Engineer: The target is a ketosteroid isomerase-like protein from Cytophagales, possibly one domain of a longer chain. The binder is a 94-residue helical minibinder.
Target sequence: MKQNLLLSFSVLLICFSSALAQKKTTAQQEVEKMVVLFFDALTEADMPKLRQTCTDDFLLLEDGEVWNLDTLQAKLAGGRPADFKRVNSFDFFRTDVRGDVAWLAYENTAVITRGQRERTIRWLESAVLEKTKRGWRLRVLHSTVIRDKP
Starting binder, the first parent sequence: SRERLEELLEEAEEVLEEQEEAAERGQPFFLIFRDFMYSWGGEAKSVLRAVIAEESGDEEAIEIFDEAWDSEYDEYKLEALRAMIEILREELAQ

Computed backbone of the complex, before any changes:
């Protein structure tokens, strides 16, 4: 009797969830996770980890500049202050997967803490991923900061 | 408000000092500094505009602030922050 009640309640919850939100496939979840891992590695200034999230020919386009992984390595070489903390969260608007190519559009929010000061930055970003022998990898990332308007 | 502009100036002065010291050690924090400029710059522009409007200040200062903030030259980013700081100092000195 309890198992039948739990099954009926679970079916009702699944129906409500399906009516309110779309269910993501395993591939969609994997490509979104790779974006999260990229920004985790960036926050840690961990170039080996960062390279593992990307194809060898990865490009980041940001603020009128084009960076490859060697450029990113140079920009991260100084590390980070001991009191630096950065937490990113993502709102994925689109996650499309077709064969071995995926493309995403999302808002990226970073909460940055330095001592007692806290600031929030938001970006609109798009990413292209390629499925390699080792799994999904970022190939292109385009980032545009959301600036406050008067 | 002038009070908020004073707080923003103090924050920027602390960041500039930190970055100048880091650069002297050969350890600039370019990506972290860019994060600061994006977030602080937006609020600072908004507050500066409000103070200038309330005090009938020089609106050209907003344009100069915005040009410094939008600089595309990496080697000028500390110089851009210095210029933005000076604009805030000048407004607060009135």
């Amino acid at each position: 009797m309890k198992q039948n009640l739990l099954l009926s309640f679970s079916v009702l919850l699944i129906c409500f969830s399906s009516a309110l939100a779309q269910k993501k496939t395993t591939a969609q979840q994997e490509v979104e996770k790779m974006v999260v891992l990229f920004f985790d590695a960036l926050t840690e200034a961990d170039m080996p980890k960062l390279r593992q999230t990307c194809t060898d020919d990865f490009l980041l386009l940001e603020d009128g500049e084009v960076w490859n992984l060697d450029t990113l390595q140079a920009k991260l070489a100084g590390g980070r202050p001991a009191d630096f903390k950065r937490v990113n969260s993502f709102d994925f608007f689109r996650t499309d997967v077709r064969g071995d190519v995926a493309w995403l559009a999302y808002e990226n929010t970073a909460v940055i803490t330095r001592g007692q000061r806290e600031r929030t930055i938001r970006w609109l970003e798009s990413a292209v991923l390629e499925k390699t022998k080792r799994g999904w990898r970022l190939r292109v990332l385009h980032s545009t900061v959301i600036r406050d308007k008067p | 408000s002038r009070e908020r502009l004073e707080e923003l100036l103090e924050e920027a002065e602390e960041v500039l000092e930190e970055q100048e010291e880091a650069a002297e050690r050969g350890q600039p924090f370019f990506l972290i500094f860019r994060d600061f400029m994006y977030s602080w710059g937006g609020e600072a522009k908004s507050v500066l505009r409000a103070v200038i409007a309330e005090e009938s200040g020089d609106e050209e200062a907003i344009e100069i602030f915005d040009e410094a903030w939008d600089s595309e030259y990496d080697e000028y980013k500390l110089e851009a922050l210095r210029a933005m700081i000076e604009i805030l100092r000048e407004e607060l000195a009135q």
What does the site look like?

Analyst: It is a mixed surface of strands, helix and loops. On the target, Arg86, Arg114, Arg117 and Arg119 form a strongly basic strand region, with Arg147 in a nearby loop. Glu62, Asp63 and Glu65 make an acidic patch. Leu42, Leu72, Leu76, Trp67 and Phe84 offer greasy surface, and Gly78, Gly79, Arg80 and Pro81 form a loop at the edge. The starting binder sets helix 1 acids against the arginines, and its helix 2 crosses the middle. One caution: every structure and every ranking here is a computer prediction of interface quality, with no experiment behind it.

Engineer: Start with Gln27→Ser, in the binder loop between helices 1 and 2. How does that mutant do?

Analyst: It is expected to reduce affinity strongly, so the parent sequence stays. In the parent, Gln27 rests against the target's Gly78. The mutant has no reliable predicted placement, so Ser27's own contacts can't be read. Serine is shorter, and on its own it may give up some of that packing.

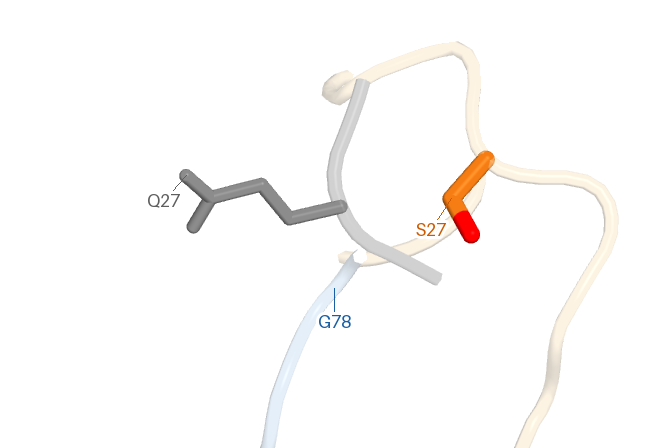
Gln27→Ser laid onto the earlier design's pose, beside the target's Gly78, with the old side chain gray, the new one orange and target residues blue. These views use one predicted model apiece and draw its polar contacts as dashes; the text counts only contacts that most of the models share.

Engineer: Next, Glu11→Gln + Ser39→Asp + Asp70→Tyr, spread over helices 1, 2 and 3.

Analyst: This mutant underperforms by a wide margin in silico, and the parent sequence is kept. Glu11 pairs with the target's Arg119 and lies along Arg117, Ser39 sits against Arg119 and Ile121, and Asp70 pairs with Arg147. The model can't dock the mutant with confidence. Two of the changes remove a negative charge facing an arginine, which probably hurts, but the three can't be separated.

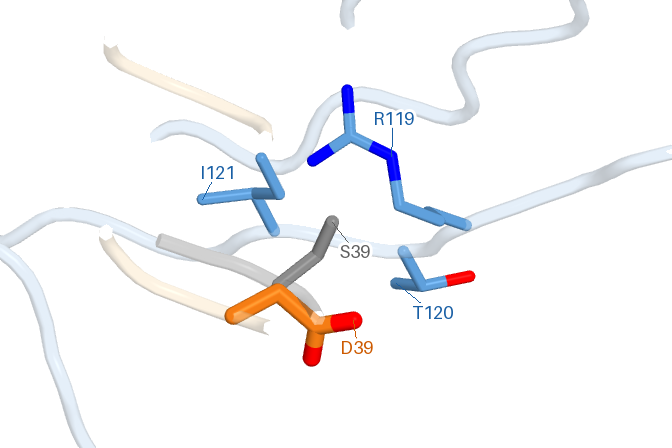
Ser39→Asp near the target's Arg119, Thr120 and Ile121.

Engineer: What about Asp74→Glu in helix 4, which keeps the charge?

Analyst: Its predicted affinity drops sharply, so nothing is carried forward. Asp74 forms a salt bridge with the target's Lys75 while sitting near Glu65, a like charge. No trustworthy pose shows where Glu74 goes. Since the charge is the same, the longer side chain is the likely problem.

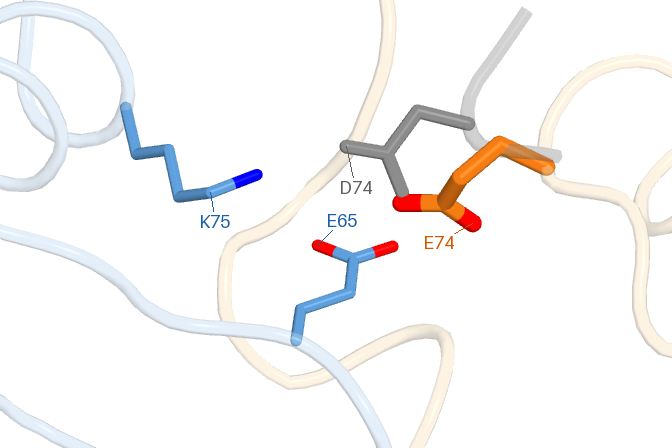
Asp74→Glu near the target's Glu65 and Lys75.

Engineer: Then Leu8→Ala + Glu18→Tyr in helix 1, with Arg49→Lys in helix 2.

Analyst: The combination is expected to reduce affinity greatly, and the parent sequence stands. Leu8 only grazes the target's Arg119 and Arg49 only grazes Pro150, whereas Glu18 has a salt bridge with Arg114. The mutant's interface is too uncertain to read. Losing the charge at 18 is a plausible cause, though no single change can be blamed.

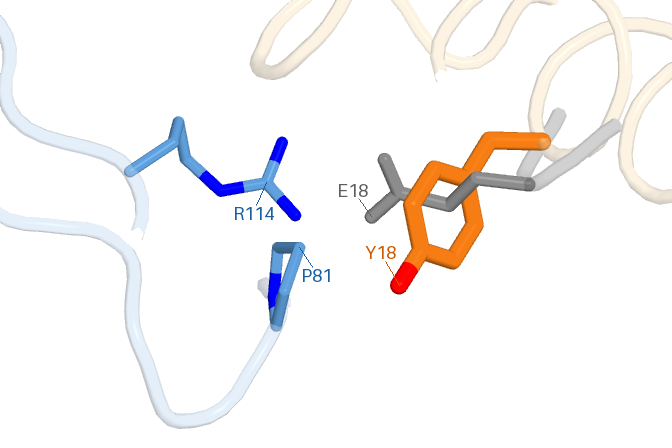
Glu18→Tyr laid onto the earlier design's pose, near the target's Pro81 and Arg114.

Engineer: Asp35→Tyr puts a large aromatic ring in the middle of helix 2. What happens?

Analyst: It underperforms heavily in silico, and the parent sequence is unchanged. Asp35 pairs with the target's Arg86 and also packs against Ile112 and Ile121. Tyr35 gets no dependable placement. Tyrosine is bulkier and lacks the negative charge, so it probably suits this spot poorly on both counts.

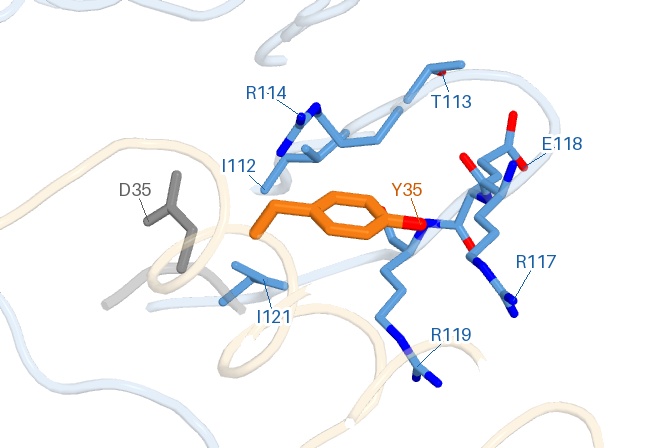
Asp35→Tyr laid onto the earlier design's pose, among target residues including Ile112, Arg117, Arg119 and Ile121.

Engineer: One helical turn on, Ser39→Phe. Better or worse?

Analyst: Far worse by prediction, so Ser39 remains. This small residue lies against the target's Arg119 and Ile121. With phenylalanine there, the modelling yields no convincing complex. The likely reason is size: a big ring where a small side chain fits.

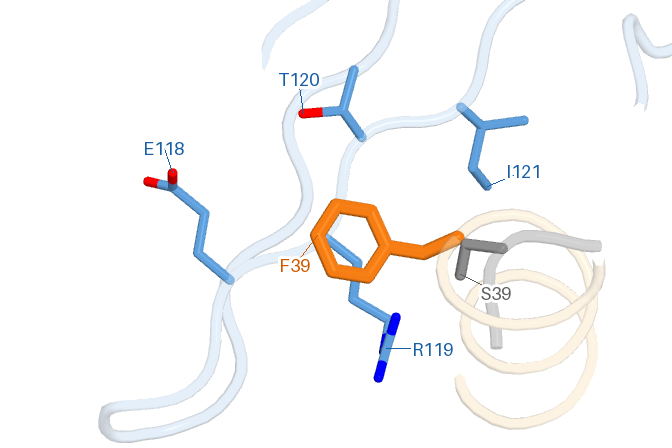
Ser39→Phe laid onto the earlier design's pose, near the target's Glu118, Arg119, Thr120 and Ile121.

Engineer: Now Gln27→Tyr + Phe29→His in the loop, plus Tyr38→Val in helix 2.

Analyst: A large predicted loss of affinity, and the parent sequence is retained. Gln27 touches the target's Gly78, Phe29 covers Gly78, Gly79, Arg80 and Pro81, and Tyr38 hydrogen-bonds to Asp63 while packing on Val145. The new contacts can't be trusted. Valine can't make a side-chain hydrogen bond, which may matter, but the loop changes could be equally responsible.

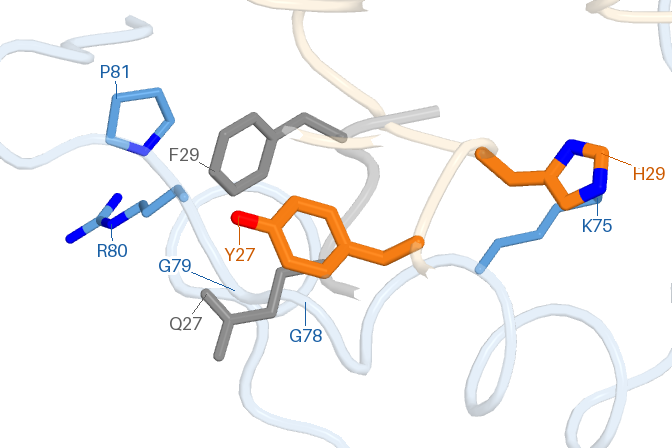
Gln27→Tyr and Phe29→His laid onto the earlier design's pose, near the target's Lys75, Gly78, Gly79, Arg80 and Pro81.

Engineer: And Glu14→Val, alone, in helix 1?

Analyst: This mutant is expected to reduce affinity strongly, leaving the parent sequence in place. Glu14 has a salt bridge with the target's Arg117. Neutral valine can't replace it, which probably explains the result, although the mutant's own pose is unresolved.

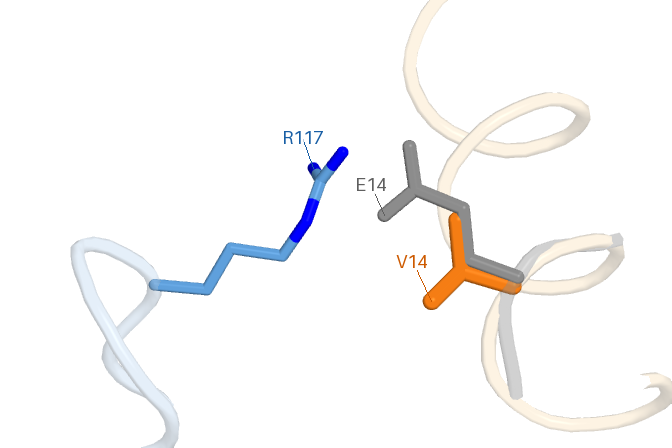
Glu14→Val laid onto the earlier design's pose, near the target's Arg117.

Engineer: Glu11→Lys, also alone, reverses a charge in the same helix.

Analyst: It underperforms badly in silico, and Glu11 is kept. That residue pairs with the target's Arg119 and packs along Arg117. Lysine would bring positive charge to a positive surface, so repulsion is the natural inference. No confident arrangement emerges to show where Lys11 ends up.

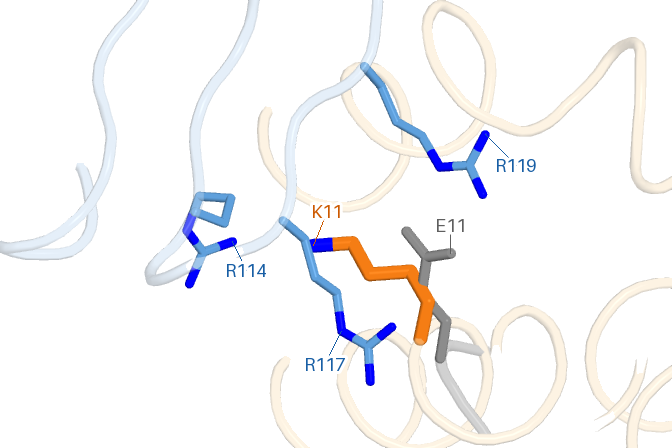
Glu11→Lys laid onto the earlier design's pose, near the target's Arg114, Arg117 and Arg119.

Engineer: Phe29→Tyr + Ser39→Pro + Gly42→Pro: one loop change and two prolines in helix 2.

Analyst: Much lower affinity is predicted, so the parent sequence carries on. Phe29 covers the target's glycine loop with Arg80 and Pro81, Ser39 meets Arg119 and Ile121, and Gly42 has no steady contact. The docking of this mutant is unreliable. Proline tends to disrupt helices, so the prolines are suspects, but the test doesn't isolate them.

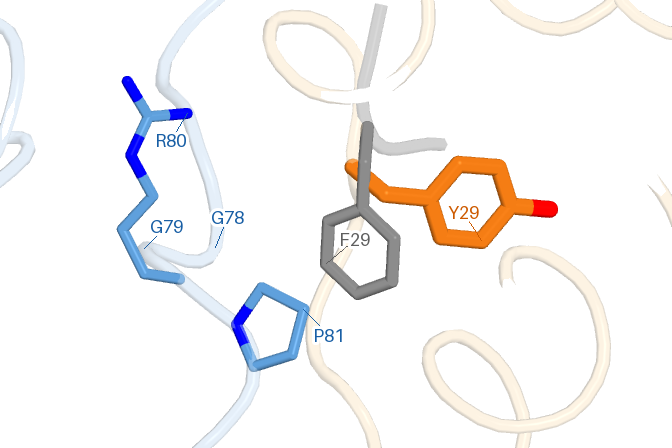
Phe29→Tyr near the target's Gly78, Gly79, Arg80 and Pro81.

Engineer: Here is another set at that end: Gln27→Ser + Phe29→Asp in the loop, with Ile32→Val at the start of helix 2.

Analyst: This one outperforms the parent sequence in silico, a plain gain, and becomes the new parent. Phe29's broad packing over the target's loop gives way to a salt bridge between Asp29 and Arg80. Ser27 now packs on Lys75 and shares a backbone-to-backbone hydrogen bond with Gly78. Val32 keeps Pro81 and Phe84 but drops Arg80. Elsewhere, the Arg25 side chain hydrogen-bonds to Gly78's backbone, and Phe30 packs on Leu42 and Leu72. Opposite charges at Asp29 and Arg80 probably help. Since Gln27→Ser fails alone, its value seems to depend on its partners, and the credit belongs to the set.

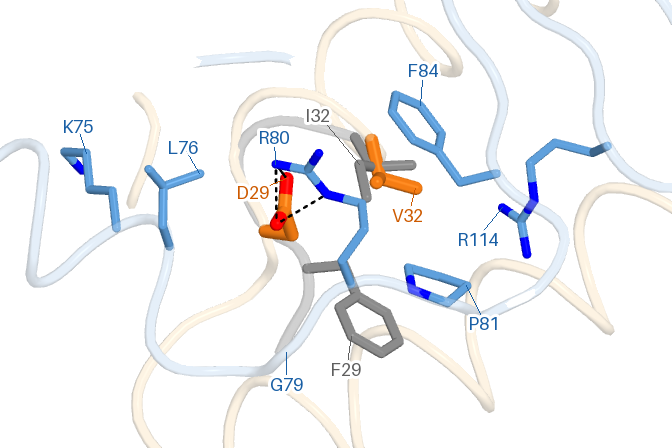
Phe29→Asp and Ile32→Val near target residues including Lys75, Gly79, Arg80, Pro81 and Phe84.

Engineer: On that new parent, Ser56→Gly, in the loop between helices 2 and 3.

Analyst: It is expected to enhance affinity, again by a plain margin, and it is carried forward. Neither Ser56 nor Gly56 has a steady contact with the target, so the interface doesn't explain the gain. Glycine is more flexible, and it may simply suit the binder's own loop better.

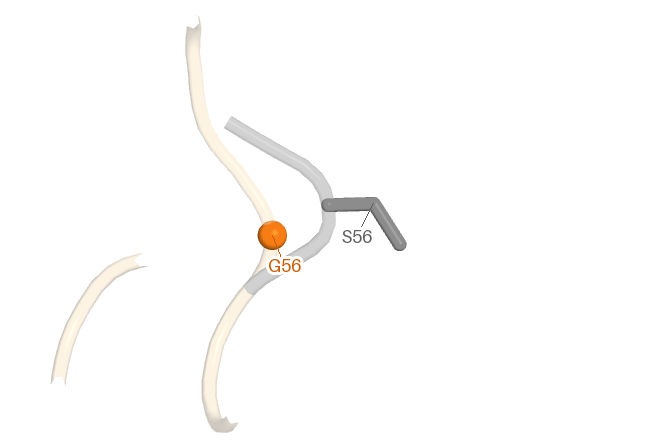
Ser56→Gly in the binder loop, with no target residue close enough to be drawn.

Engineer: With glycine at 56 in the parent, try Ser27→Glu + Arg34→Asp + Ile85→Val.

Analyst: The mutant falls far behind in silico, so the parent sequence stays. Ser27 has its Lys75 and Gly78 contacts, while Arg34 forms salt bridges with the target's Asp63 and Glu65 and packs on Trp67. Ile85 has no steady contact. No credible bound pose is predicted. Aspartate at 34 would set negative against negative, a likely cause, though the changes come together.

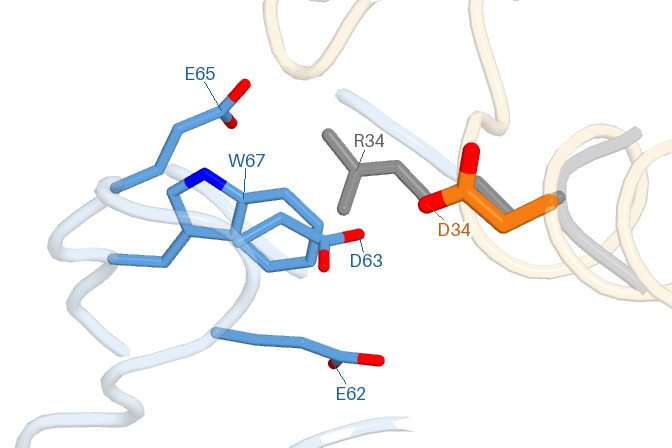
Arg34→Asp laid onto the earlier design's pose, near the target's Glu62, Asp63, Glu65 and Trp67.

Engineer: Next is Gln19→Phe + Asp29→Phe + Asp35→Glu.

Analyst: Predicted affinity is much lower, and none of it is adopted. This time the complex can be read. Glu35 keeps the salt bridge with the target's Arg86 and the packing on Ile112 and Ile121. Phe29 packs on Gly79, Arg80 and Pro81 but loses the Arg80 salt bridge, and Phe19 finds no steady contact. Leu31 gains Trp67 and Leu76, while Ala22 and Arg25 lose Gly78 and Glu18 loses Pro81. The lost charge pair and loop contacts probably outweigh the new packing, but which change is to blame stays open.

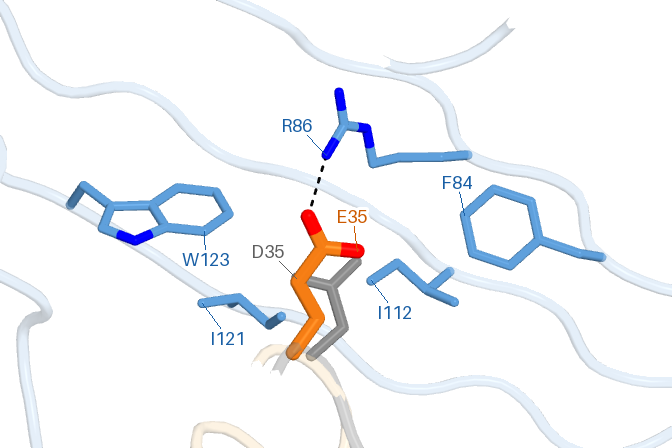
Asp35→Glu near the target's Phe84, Arg86, Ile112, Ile121 and Trp123.

Engineer: Phe30→Ile + Asp35→Val in helix 2, with Glu72→Asp in a loop?

Analyst: Strongly reduced affinity is expected, and the parent sequence holds. Phe30 packs on the target's Leu42, Trp67, Leu72 and Lys75, and its backbone hydrogen-bonds to Lys75's backbone. Asp35 pairs with Arg86, and Glu72 only brushes Glu65. The mutant can't be placed reliably. Valine loses the charge facing Arg86 and isoleucine loses the aromatic ring, so either could contribute.

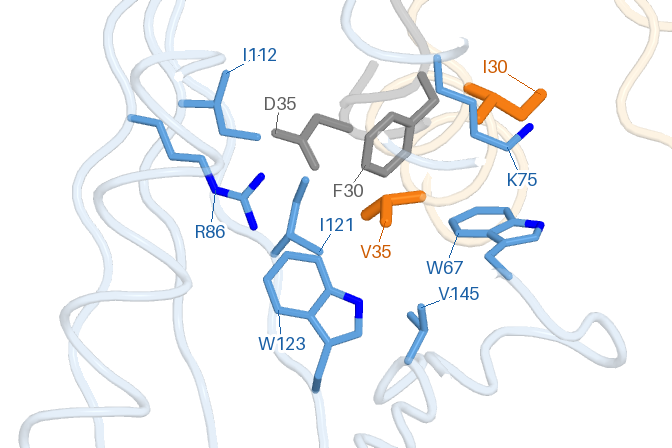
Phe30→Ile and Asp35→Val near target residues including Trp67, Lys75, Arg86, Ile112 and Ile121.

Engineer: Val32→Ile + Asp35→Ile + Lys77→Tyr restores isoleucine at 32. Does that work?

Analyst: No, it underperforms by a wide margin in silico, and the parent sequence is kept. Val32 packs on the target's Pro81 and Phe84, Asp35 holds its Arg86 salt bridge, and Lys77 lies at the fringe of Asp63. The new interface is undetermined. Losing the charge at 35 is again a reasonable suspect, but not an isolated one.

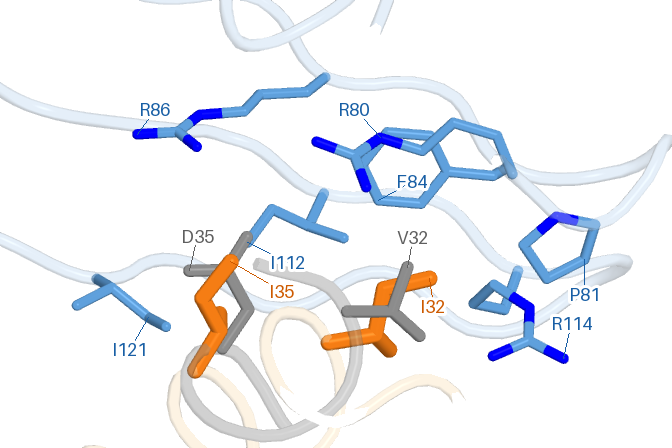
Val32→Ile and Asp35→Ile near target residues including Pro81, Phe84, Arg86, Ile112 and Ile121.

Engineer: Asp29→Asn + Leu31→Met + Glu72→Asp are all fairly conservative. What do they do?

Analyst: Together they are expected to reduce affinity strongly, so they are dropped. Asn29 loses the salt bridge with the target's Arg80, though it packs on Leu76, Gly78 and Gly79 and its side chain hydrogen-bonds to Gly79's backbone. Met31 trades Arg80, Phe84 and Arg86 for Trp67 and Leu76, still touching Leu42. Asp72 sits near Asp63, a like charge. Glu11 gains a salt bridge with Arg117, but Arg25 loses its hydrogen bond to Gly78. Losing the charge at 29 may weigh most, but that is not separately tested.

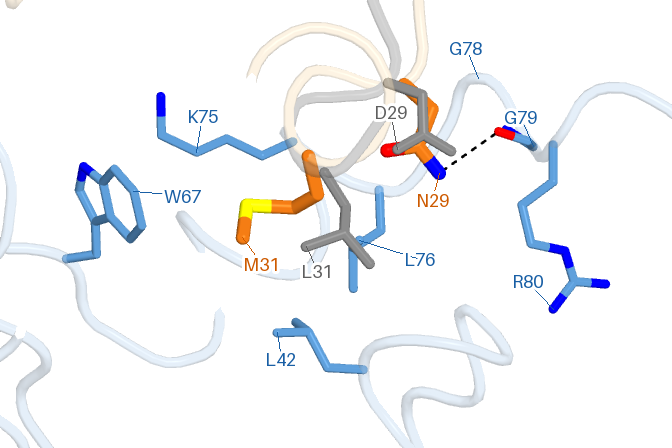
Asp29→Asn and Leu31→Met near target residues including Leu42, Trp67, Leu76, Gly79 and Arg80.

Engineer: So which sequence stands as the best?

Analyst: The parent carrying Gln27→Ser + Phe29→Asp + Ile32→Val + Ser56→Gly. It is predicted to be far better than the starting binder, with a confidently modelled interface.
Final binder: SRERLEELLEEAEEVLEEQEEAAERGSPDFLVFRDFMYSWGGEAKSVLRAVIAEEGGDEEAIEIFDEAWDSEYDEYKLEALRAMIEILREELAQ

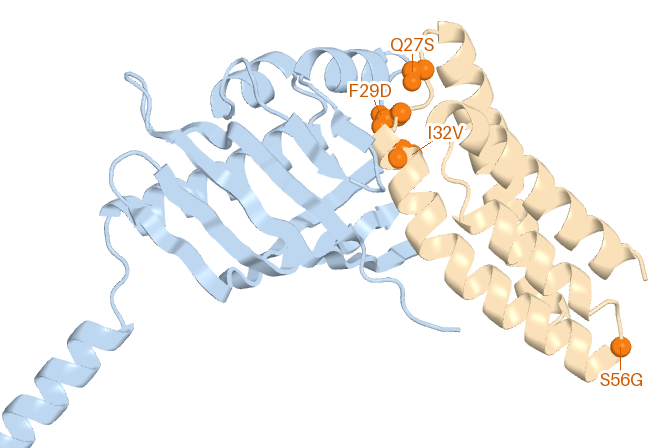
The whole final complex, target pale blue and binder pale orange, with side chains that differ from the start as orange spheres.

Engineer: What does this target want from a binder?

Analyst: The predictions favor acids facing its basic surface. Glu11 and Glu14 in helix 1 have the clearest support, since single changes to lysine and valine respectively fare badly. Glu18 and Asp70 appear to play similar roles, but they are only changed in company. At 35, keep an acid: tyrosine fails alone, valine and isoleucine fail in sets, and glutamate keeps the contacts in a set that still loses. Asp74 seems to need its short acidic side chain.

Against the target's acidic patch, positive Arg34 looks suitable, with Tyr38 beside it for polar contact and packing. Phe30 and Leu31 cover the greasy surface, though their replacements are tested only in groups. Position 39 favors small serine: phenylalanine fails alone, and aspartate and proline fail in combinations.

At the loop, the best background pairs Asp29 with Arg80 and combines it with Ser27 and Val32. Treat those as a set, because serine at 27 loses by itself in the starting background. Gly56 helps without touching the target, for reasons the contacts don't reveal. Above all, avoid removing or reversing charges that face an opposite charge, and avoid forcing bulk into the tight middle of helix 2.